The target is an ASPIC/UnbV domain-containing protein from Coriobacteriia: MTKDGERRGVHKMYVNVVLHVNDEGRIDPLAVIWPDGRTFRIDEVLYRGEPGQLQKGAKTSRFRIRFGRKETNLYLERRQGSPALGTPDVDRWWVNAIDNTPTKPSC

The starting binder is a nanobody (VHH): QLQLVESGGGLVQAGGSMRLSCAASGSISTYAMGWHRQAPGKQRELVAAILGGVTFYDDSVKGRFTISRDNTKNTVYLQMNSLKVEDTAVYYCARLATSSNYKSYWGQGTQVTVSS

Here is the predicted structure of the unmutated complex.
């Protein structure tokens, strides 16, 4: 119970994601794999946002996803590689995690 | 280096059933595995996937197809019931990419033909 109405903090948490990539390069996330190994199926992708502006070499897209009765944002951070340097594109996926109380199905 | 070999395809009448198998040359127990299909002139599409106890199905096959696996045999199955002509395609077994392991592995495919 919060007496003063203070918001709980959140932090960026990188996650592993099971992917389907179609022949045109469209990415469909199918499941989120938490750092502790727990796997959560994505029941629906409700919204797929355009990539944001380039920041520190990466663009970020927001996916609104549903799993079970919960909705949350899943972010794709895409760092573009260089064909001239032989470096590949690098994708990282993350979610906002609530500080001190990660969302869990238990309790 | 992982090799995936599909079997069980063939000709079947509409309304019939067929089971596809995918034998893997190595362990699949910790990986996401899936079945895709590609009809002539169409893009390859994901039909079903399995990771641990979590399954996914395309809406067009829900209630008719079941993906399963036997980790002791390194084998993935696709049970297809109530087949329709539009299910006609080459079916591919795959180890799906993840954000930490971007490489996918594909079998060579098995033809499924559903006649009316």
């Amino acid at each position: 119970m919060t007496k003063d109405g203070e918001r709980r903090g959140v932090h960026k948490m990188y996650v592993n994601v099971v992917l389907h990539v179609n022949d045109e390069g469209r990415i469909d996330p199918l499941a989120v794999i938490w750092p502790d190994g727990r796997t959560f199926r994505i029941d629906e992708v409700l919204y797929r946002g355009e990539p944001g502006q380039l920041q520190k070499g990466a663009k970020t897209s927001r996916f609104r996803i549903r799993f079970g009765r919960k909705e949350t944002n899943l972010y794709l951070e895409r760092r573009q590689g260089s064909p001239a340097l032989g470096t590949p594109d690098v994708d990282r996926w993350w979610v906002n995690a609530i500080d001190n109380t990660p969302t869990k199905p238990s309790c | 280096q992982l090799q995936l070999v599909e079997s069980g395809g063939g000709l079947v009448q509409a309304g019939g059933s067929m089971r596809l198998s995918c034998a893997a040359s190595g362990s699949i127990s910790t990986y996401a595995m899936g079945w895709h299909r590609q009809a002539p002139g169409k893009q390859r599409e994901l039909v079903a996937a399995i990771l641990g106890g979590v399954t996914f199905y395309d809406d067009s096959v829900k209630g008719r197809f079941t993906i399963s696996r036997d980790n002791t045999k390194n084998t993935v199955y696709l049970q297809m019931n109530s087949l329709k002509v539009e299910d006609t395609a080459v079916y591919y077994c795959a180890r799906l990419a993840t954000s930490s392991n971007y490489k996918s592995y594909w079998g060579q495919g098995t033809q499924v033909t559903v006649s009316s």

The site lies mostly on the target's strands. It includes the stretch from Val15 to Asn22, hydrophobic Leu30 and Ile33, residues Thr39 to Arg41, and Asp91 and Trp93. The binder's CDR3 runs along target Asn16 to Leu19, while its CDR2 meets Leu30, Ile33, Thr39 and Arg41. Numbering is sequential along each chain and follows no antibody scheme. All structures and binding changes here are computed predictions, not observations.

## Mutant 1

The first substitutions are V54D, A97F and T98M. Binder Val54 rests against target Arg41, Ala97 makes a backbone hydrogen bond with target Leu19, and Thr98 lies on target Val18.

The mutant ranks worse than the starting design. The model cannot place it reliably, so its contacts are unknown. Larger side chains at 97 and 98 may crowd the paired backbones.

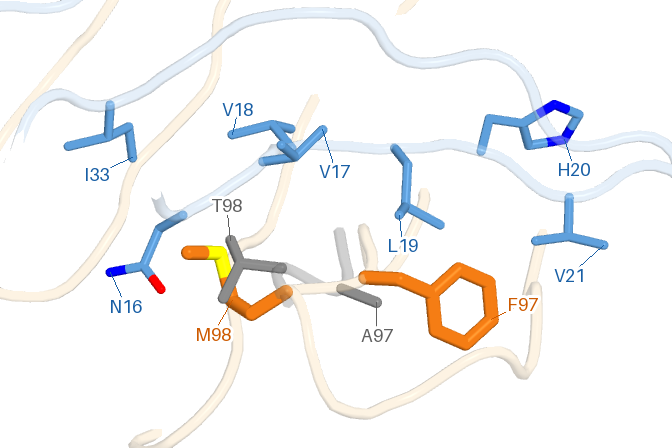
A97F and T98M near target Val18, Leu19 and Val21, with old side chains gray, new ones orange and target residues blue. Throughout, dashed lines are the polar contacts of just the one model drawn; the description keeps to bonds found in a majority of the models.

## Mutant 2

L96F and S99Y add aromatic rings to the starting CDR3. Leu96 only grazes target Val18, Leu19 and Leu30. Ser99 hydrogen-bonds to target Asn16 and Val17 through both backbone and side chain, and touches Trp93.

The pair is predicted to impair binding severely, and no dependable pose emerges. Serine holds its hydroxyl close to the backbone, a geometry that tyrosine probably cannot reproduce.

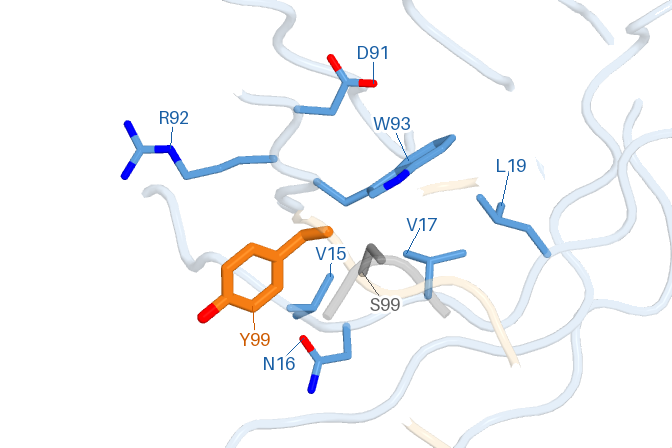
S99Y among target Asn16, Val17 and Trp93.

## Mutant 3

L96M, S99L and Y102S replace the loosely placed Leu96, the hydrogen-bonded Ser99, and Tyr102, which brushes target Leu19 and Asp91.

This mutant comes out far behind the start, with no clear binding mode. Leucine has no side-chain hydrogen bonds to offer, which makes position 99 a plausible cause.

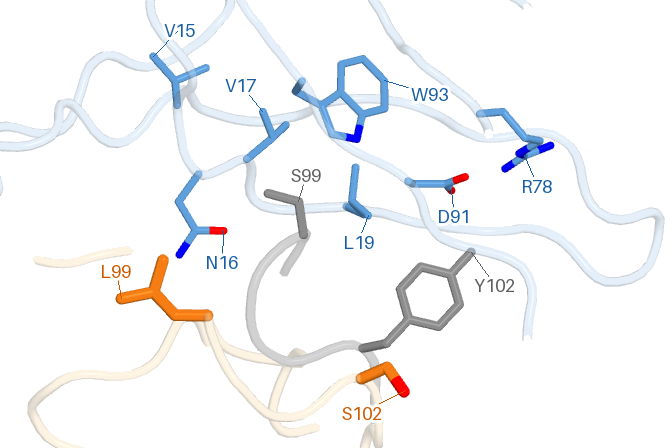
S99L and Y102S laid onto the earlier pose, near target Asn16, Leu19 and Asp91.

## Mutant 4

Next come T55V, A97D and T98V. The backbone of binder Thr55 hydrogen-bonds to target Arg41, while Ala97 and Thr98 sit along target Leu19 and Val18.

By the model, the mutant is far less likely to bind than the start, and its placement is uncertain. Aspartate may be costly at 97, since a charge beside hydrophobic residues gives up water for little return.

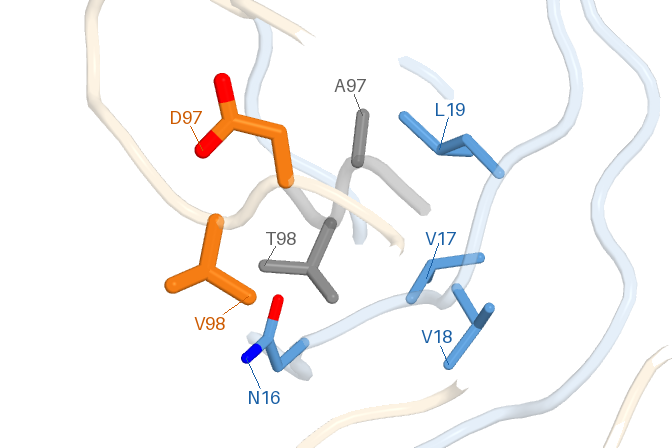
A97D and T98V overlaid on the earlier pose, along target Asn16 to Leu19.

## Mutant 5

G53D changes a binder glycine with no lasting target contact. A97L enlarges the alanine whose backbone pairs with target Leu19.

The prediction is essentially unchanged, so the start remains the best design so far. Leu97 keeps the backbone bond and reaches target Val21, while Asp53 finds no steady partner. Binder Arg44 loses its backbone bond to target Asp23, perhaps offsetting the added packing.

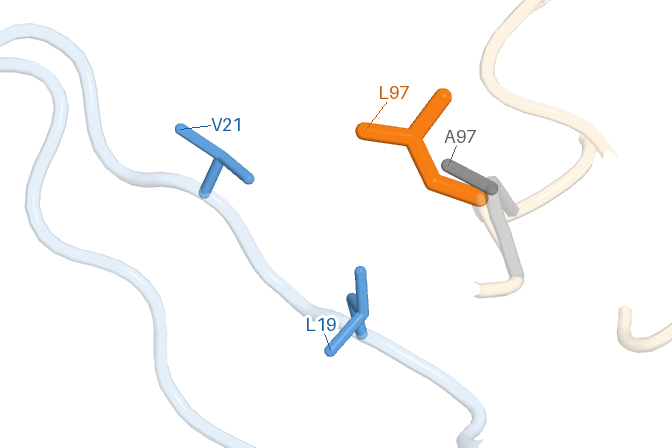
A97L beside target Leu19 and Val21.

## Mutant 6

T55D and S99F alter the binder threonine bonded to target Arg41 and the serine bonded to target Asn16 and Val17.

The modelled interaction gets much weaker than the start's, and no trustworthy structure results. As in mutants 2 and 3, a bulky residue replaces Ser99, suggesting a need for something small and polar there.

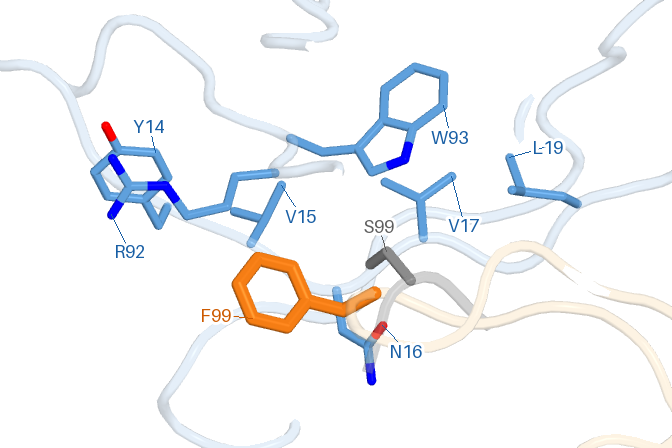
S99F with target Asn16, Val17 and Trp93.

## Mutant 7

V54L and A97I enlarge two hydrophobic binder residues. Val54 touches target Arg41, and Ala97 holds target Leu19 through its backbone alone.

The mutant ranks far better and becomes the best design so far, so both substitutions carry forward. Ile97 keeps the backbone bond and now also presses against Leu19. Leu54 lies on target Thr39, and binder Thr98 gains a hydrogen bond to target Asn16. Isoleucine's branched side chain favors strand geometry and may reinforce the pairing, though either substitution could supply the gain.

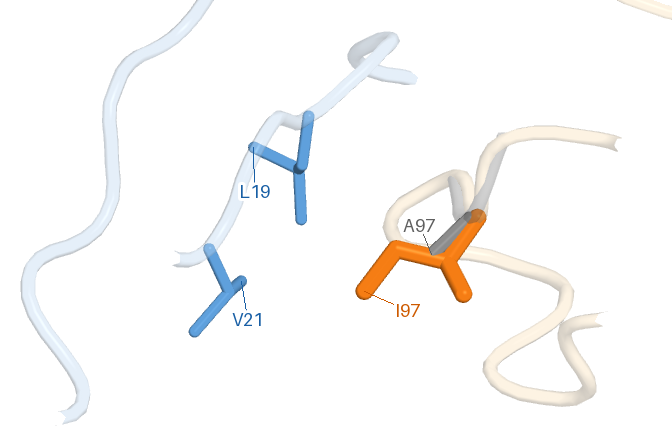
A97I beside target Leu19 and Val21.

## Mutant 8

I97L and S100G are made on mutant 7. There Ile97 contacts target Leu19, and Ser100 hydrogen-bonds to target Asn16 through backbone and hydroxyl.

The result falls far behind in the prediction. Leu97 preserves the Leu19 contacts, but Gly100 lets go of Asn16 and only skims target Asp91. Binder Thr98 loses its contacts with Asn16 and Val18, and Ser99 loses its backbone bond to Asn16 while gaining a bond to the backbone of target Val15. Glycine probably loosens this network, although the isoleucine's shape may also be missed.

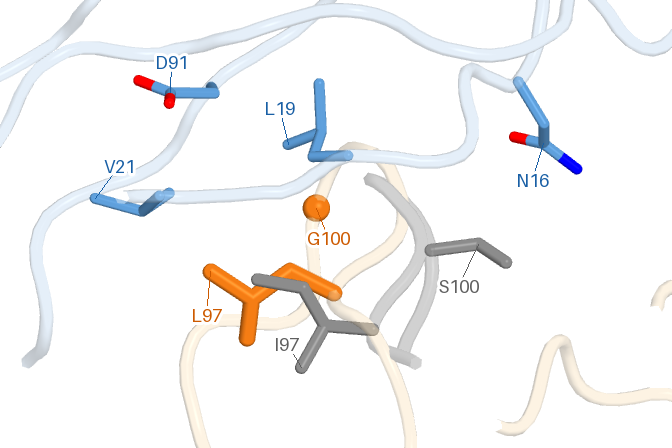
I97L and S100G with target Asn16, Leu19, Val21 and Asp91.

## Mutant 9

This mutant combines L96Y, S100F and Y102R. In the best design so far, Leu96 touches target Val18, Ser100 bonds to target Asn16, and Tyr102 bonds to the backbone of target Asp91.

It ranks far worse and has no reliable pose. Losing the Ser100 hydroxyl is one possible reason, and crowding by the new rings is another.

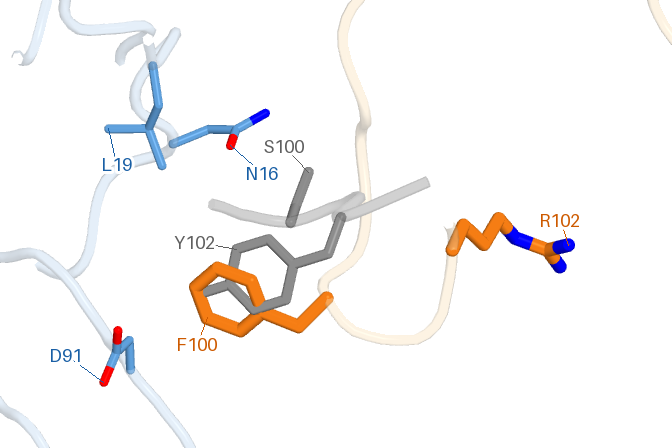
S100F and Y102R laid onto the earlier pose, near target Asn16, Leu19 and Asp91.

## Mutant 10

I97F, T98Y and S100Y place aromatic residues where the binder grips target Leu19, Val18 and Asn16.

Predicted binding drops sharply from mutant 7, and the model settles on no convincing complex. The rings may be too large for such closely paired strands.

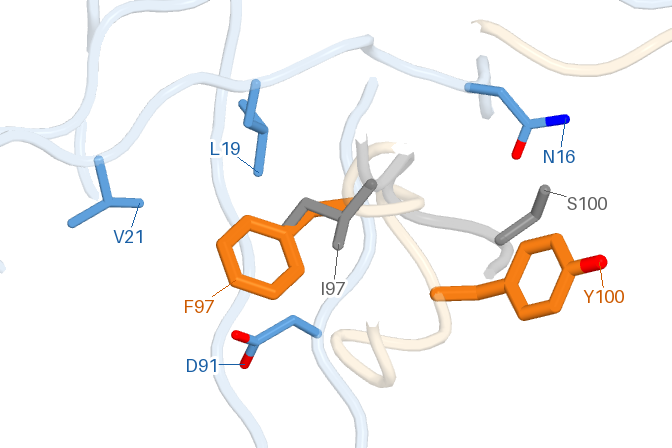
I97F and S100Y near target Asn16, Leu19 and Val21.

## Mutant 11

I97V, T98L and S99V change the binder segment that follows target Asn16 to Leu19. Both Thr98 and Ser99 hydrogen-bond to Asn16.

The model finds this mutant much less likely to bind than mutant 7 and leaves its position unresolved. Both hydroxyls are gone and valine is fairly small, so polarity probably matters here as well as size.

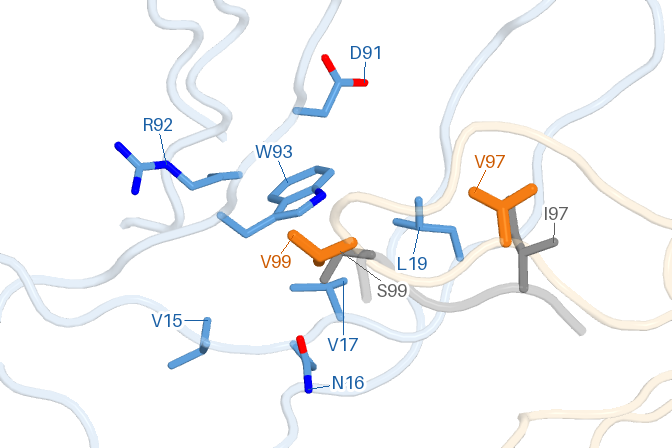
I97V and S99V with target Asn16, Val17 and Leu19.

## Mutant 12

L51E and T55E put acids into CDR2, where Leu51 leans on target Ile33 and the Thr55 backbone bonds to target Arg41.

The mutant comes out far behind the best design so far, without a credible pose. Glutamate likely suits the hydrophobic Ile33 surface poorly, and a nearby arginine does not guarantee a useful salt bridge.

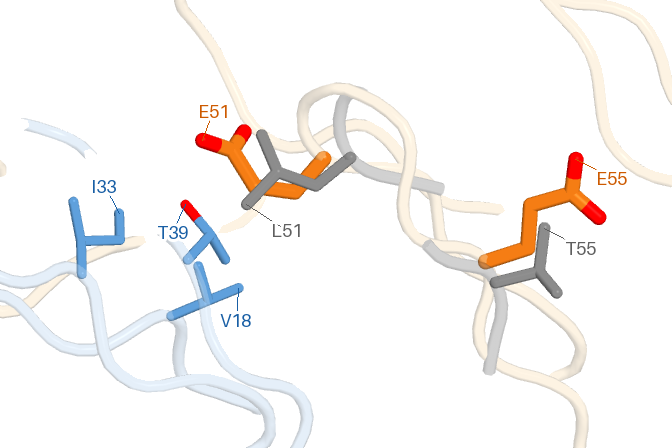
L51E and T55E with target Val18, Ile33 and Thr39.

## Mutant 13

L51T, T55P and I97G replace binder residues that contact target Ile33, Arg41 and Leu19, respectively.

The modelled interaction is far weaker than mutant 7's, and its geometry is uncertain. Each substitution could contribute: threonine offers less hydrophobic surface, proline constrains the backbone and lacks an amide hydrogen, and glycine has no side chain to pack.

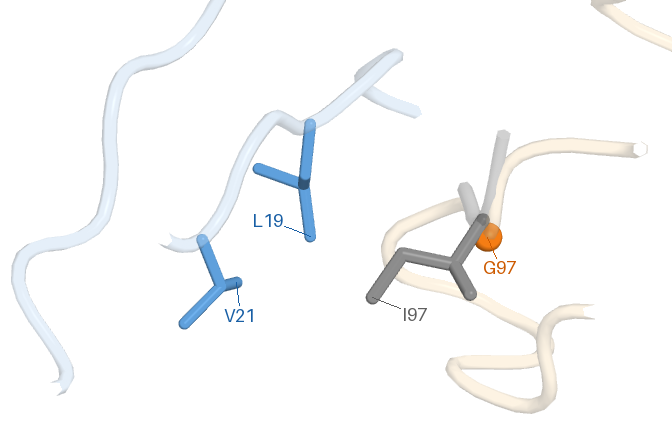
I97G beside target Leu19 and Val21.

## Mutant 14

L51F, G53D and N101D come together. Binder Leu51 touches target Ile33, while Gly53 and Asn101 have no persistent target partners.

The combination is predicted to improve binding over mutant 7 and becomes the best design so far. Phe51 lies against target Val18 and Thr39. Binder Leu54 gains contact with target Phe40, while Leu46 loses target Leu30. The ring may fill this patch better than leucine does. Neither aspartate makes a steady contact, so any part they play is unexplained.

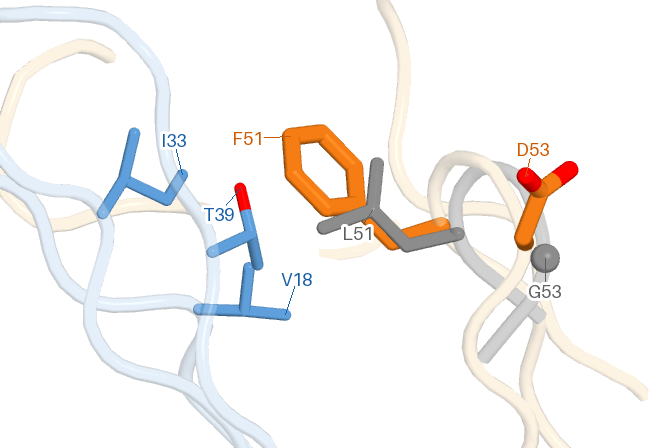
L51F and G53D with target Val18, Ile33 and Thr39.

## Mutant 15

A49Y and Y102R are added to mutant 14, in which Ala49 has no stable target contact and Tyr102 rests on target Leu19.

This mutant comes out ahead in the prediction, and both substitutions are kept. Tyr49 covers target Leu30 and hydrogen-bonds to its backbone. Arg102 retains the Leu19 contact and forms a salt bridge with target Asp91. Binder Leu46 shifts from target His20 to Leu30, Phe56 leaves Leu30, and Thr98 reaches target Val17.

Each new side chain combines packing with a polar bond, which may explain the gain. Y102R also appears in mutant 9, suggesting that its companions there cause that decline.

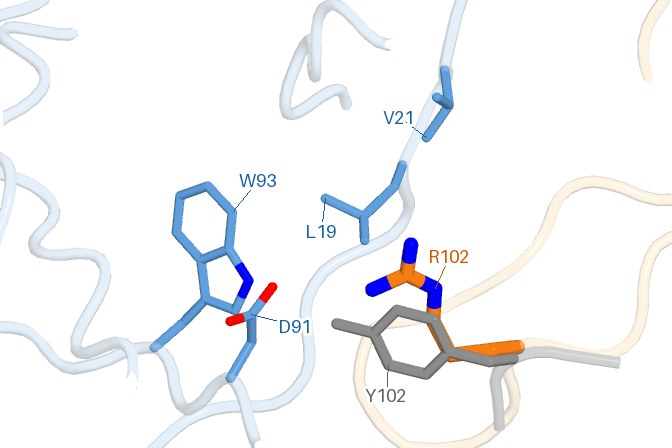
Y102R with target Leu19, Val21, Asp91 and Trp93.

## Mutant 16

T98E and S99F are made on mutant 15. Thr98 bonds to target Asn16 and touches Val17 and Val18, while Ser99 bonds to Asn16 and Val17.

The mutant ranks far worse and is set aside. It cannot be positioned with confidence, but added charge and bulk probably disrupt the hydrogen bonds around Asn16.

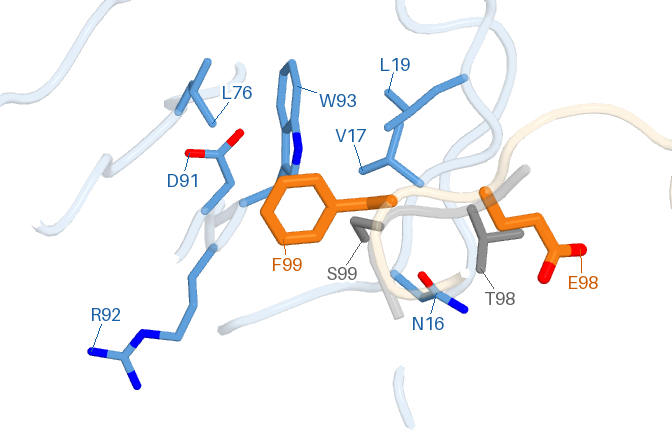
T98E and S99F overlaid on the earlier pose, near target Asn16, Val17 and Trp93.

## What the target wants

The overall best design is mutant 15: QLQLVESGGGLVQAGGSMRLSCAASGSISTYAMGWHRQAPGKQRELVAYIFGDLTFYDDSVKGRFTISRDNTKNTVYLQMNSLKVEDTAVYYCARLITSSDRKSYWGQGTQVTVSS

It carries A49Y, L51F, G53D, V54L, A97I, N101D and Y102R. It ranks far better than the start, and its interface is predicted with confidence.

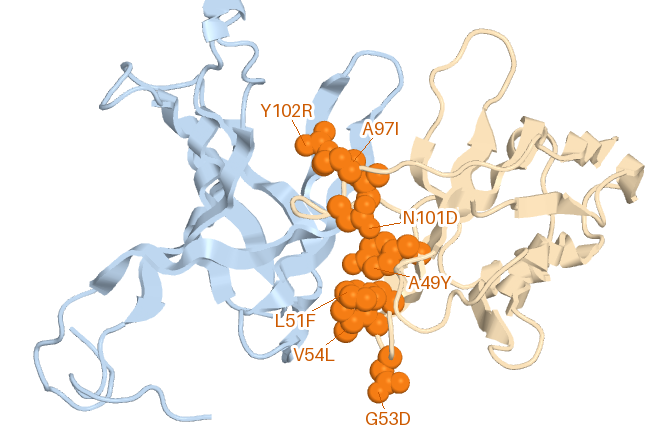
The final complex, with the target pale blue, the binder pale orange and side chains that differ from the start as orange spheres.

The predictions favor a CDR3 that pairs its backbone with target Val17 and Leu19 and surrounds Asn16 with small hydroxyl-bearing residues: Thr98, Ser99 and Ser100. Beside these, they favor aliphatic side chains, with Leu96 on target Val18 and Ile97 on Leu19. Arginine at 102 spans target Leu19 and Asp91.

In CDR2, they favor Tyr49 against target Leu30, Phe51 over target Val18, Ile33 and Thr39, and Leu54 along target Thr39 to Arg41, with Thr55 keeping its backbone bond to Arg41.

They argue against replacing binder residues 55, 96 or 98 to 100, against polar side chains at 51, and against glycine, aspartate or phenylalanine at 97. Because every mutant changes several residues, these preferences are inferred from combinations. Together they favor preserving the hydrogen bonds along the target's strand and adding packing around them.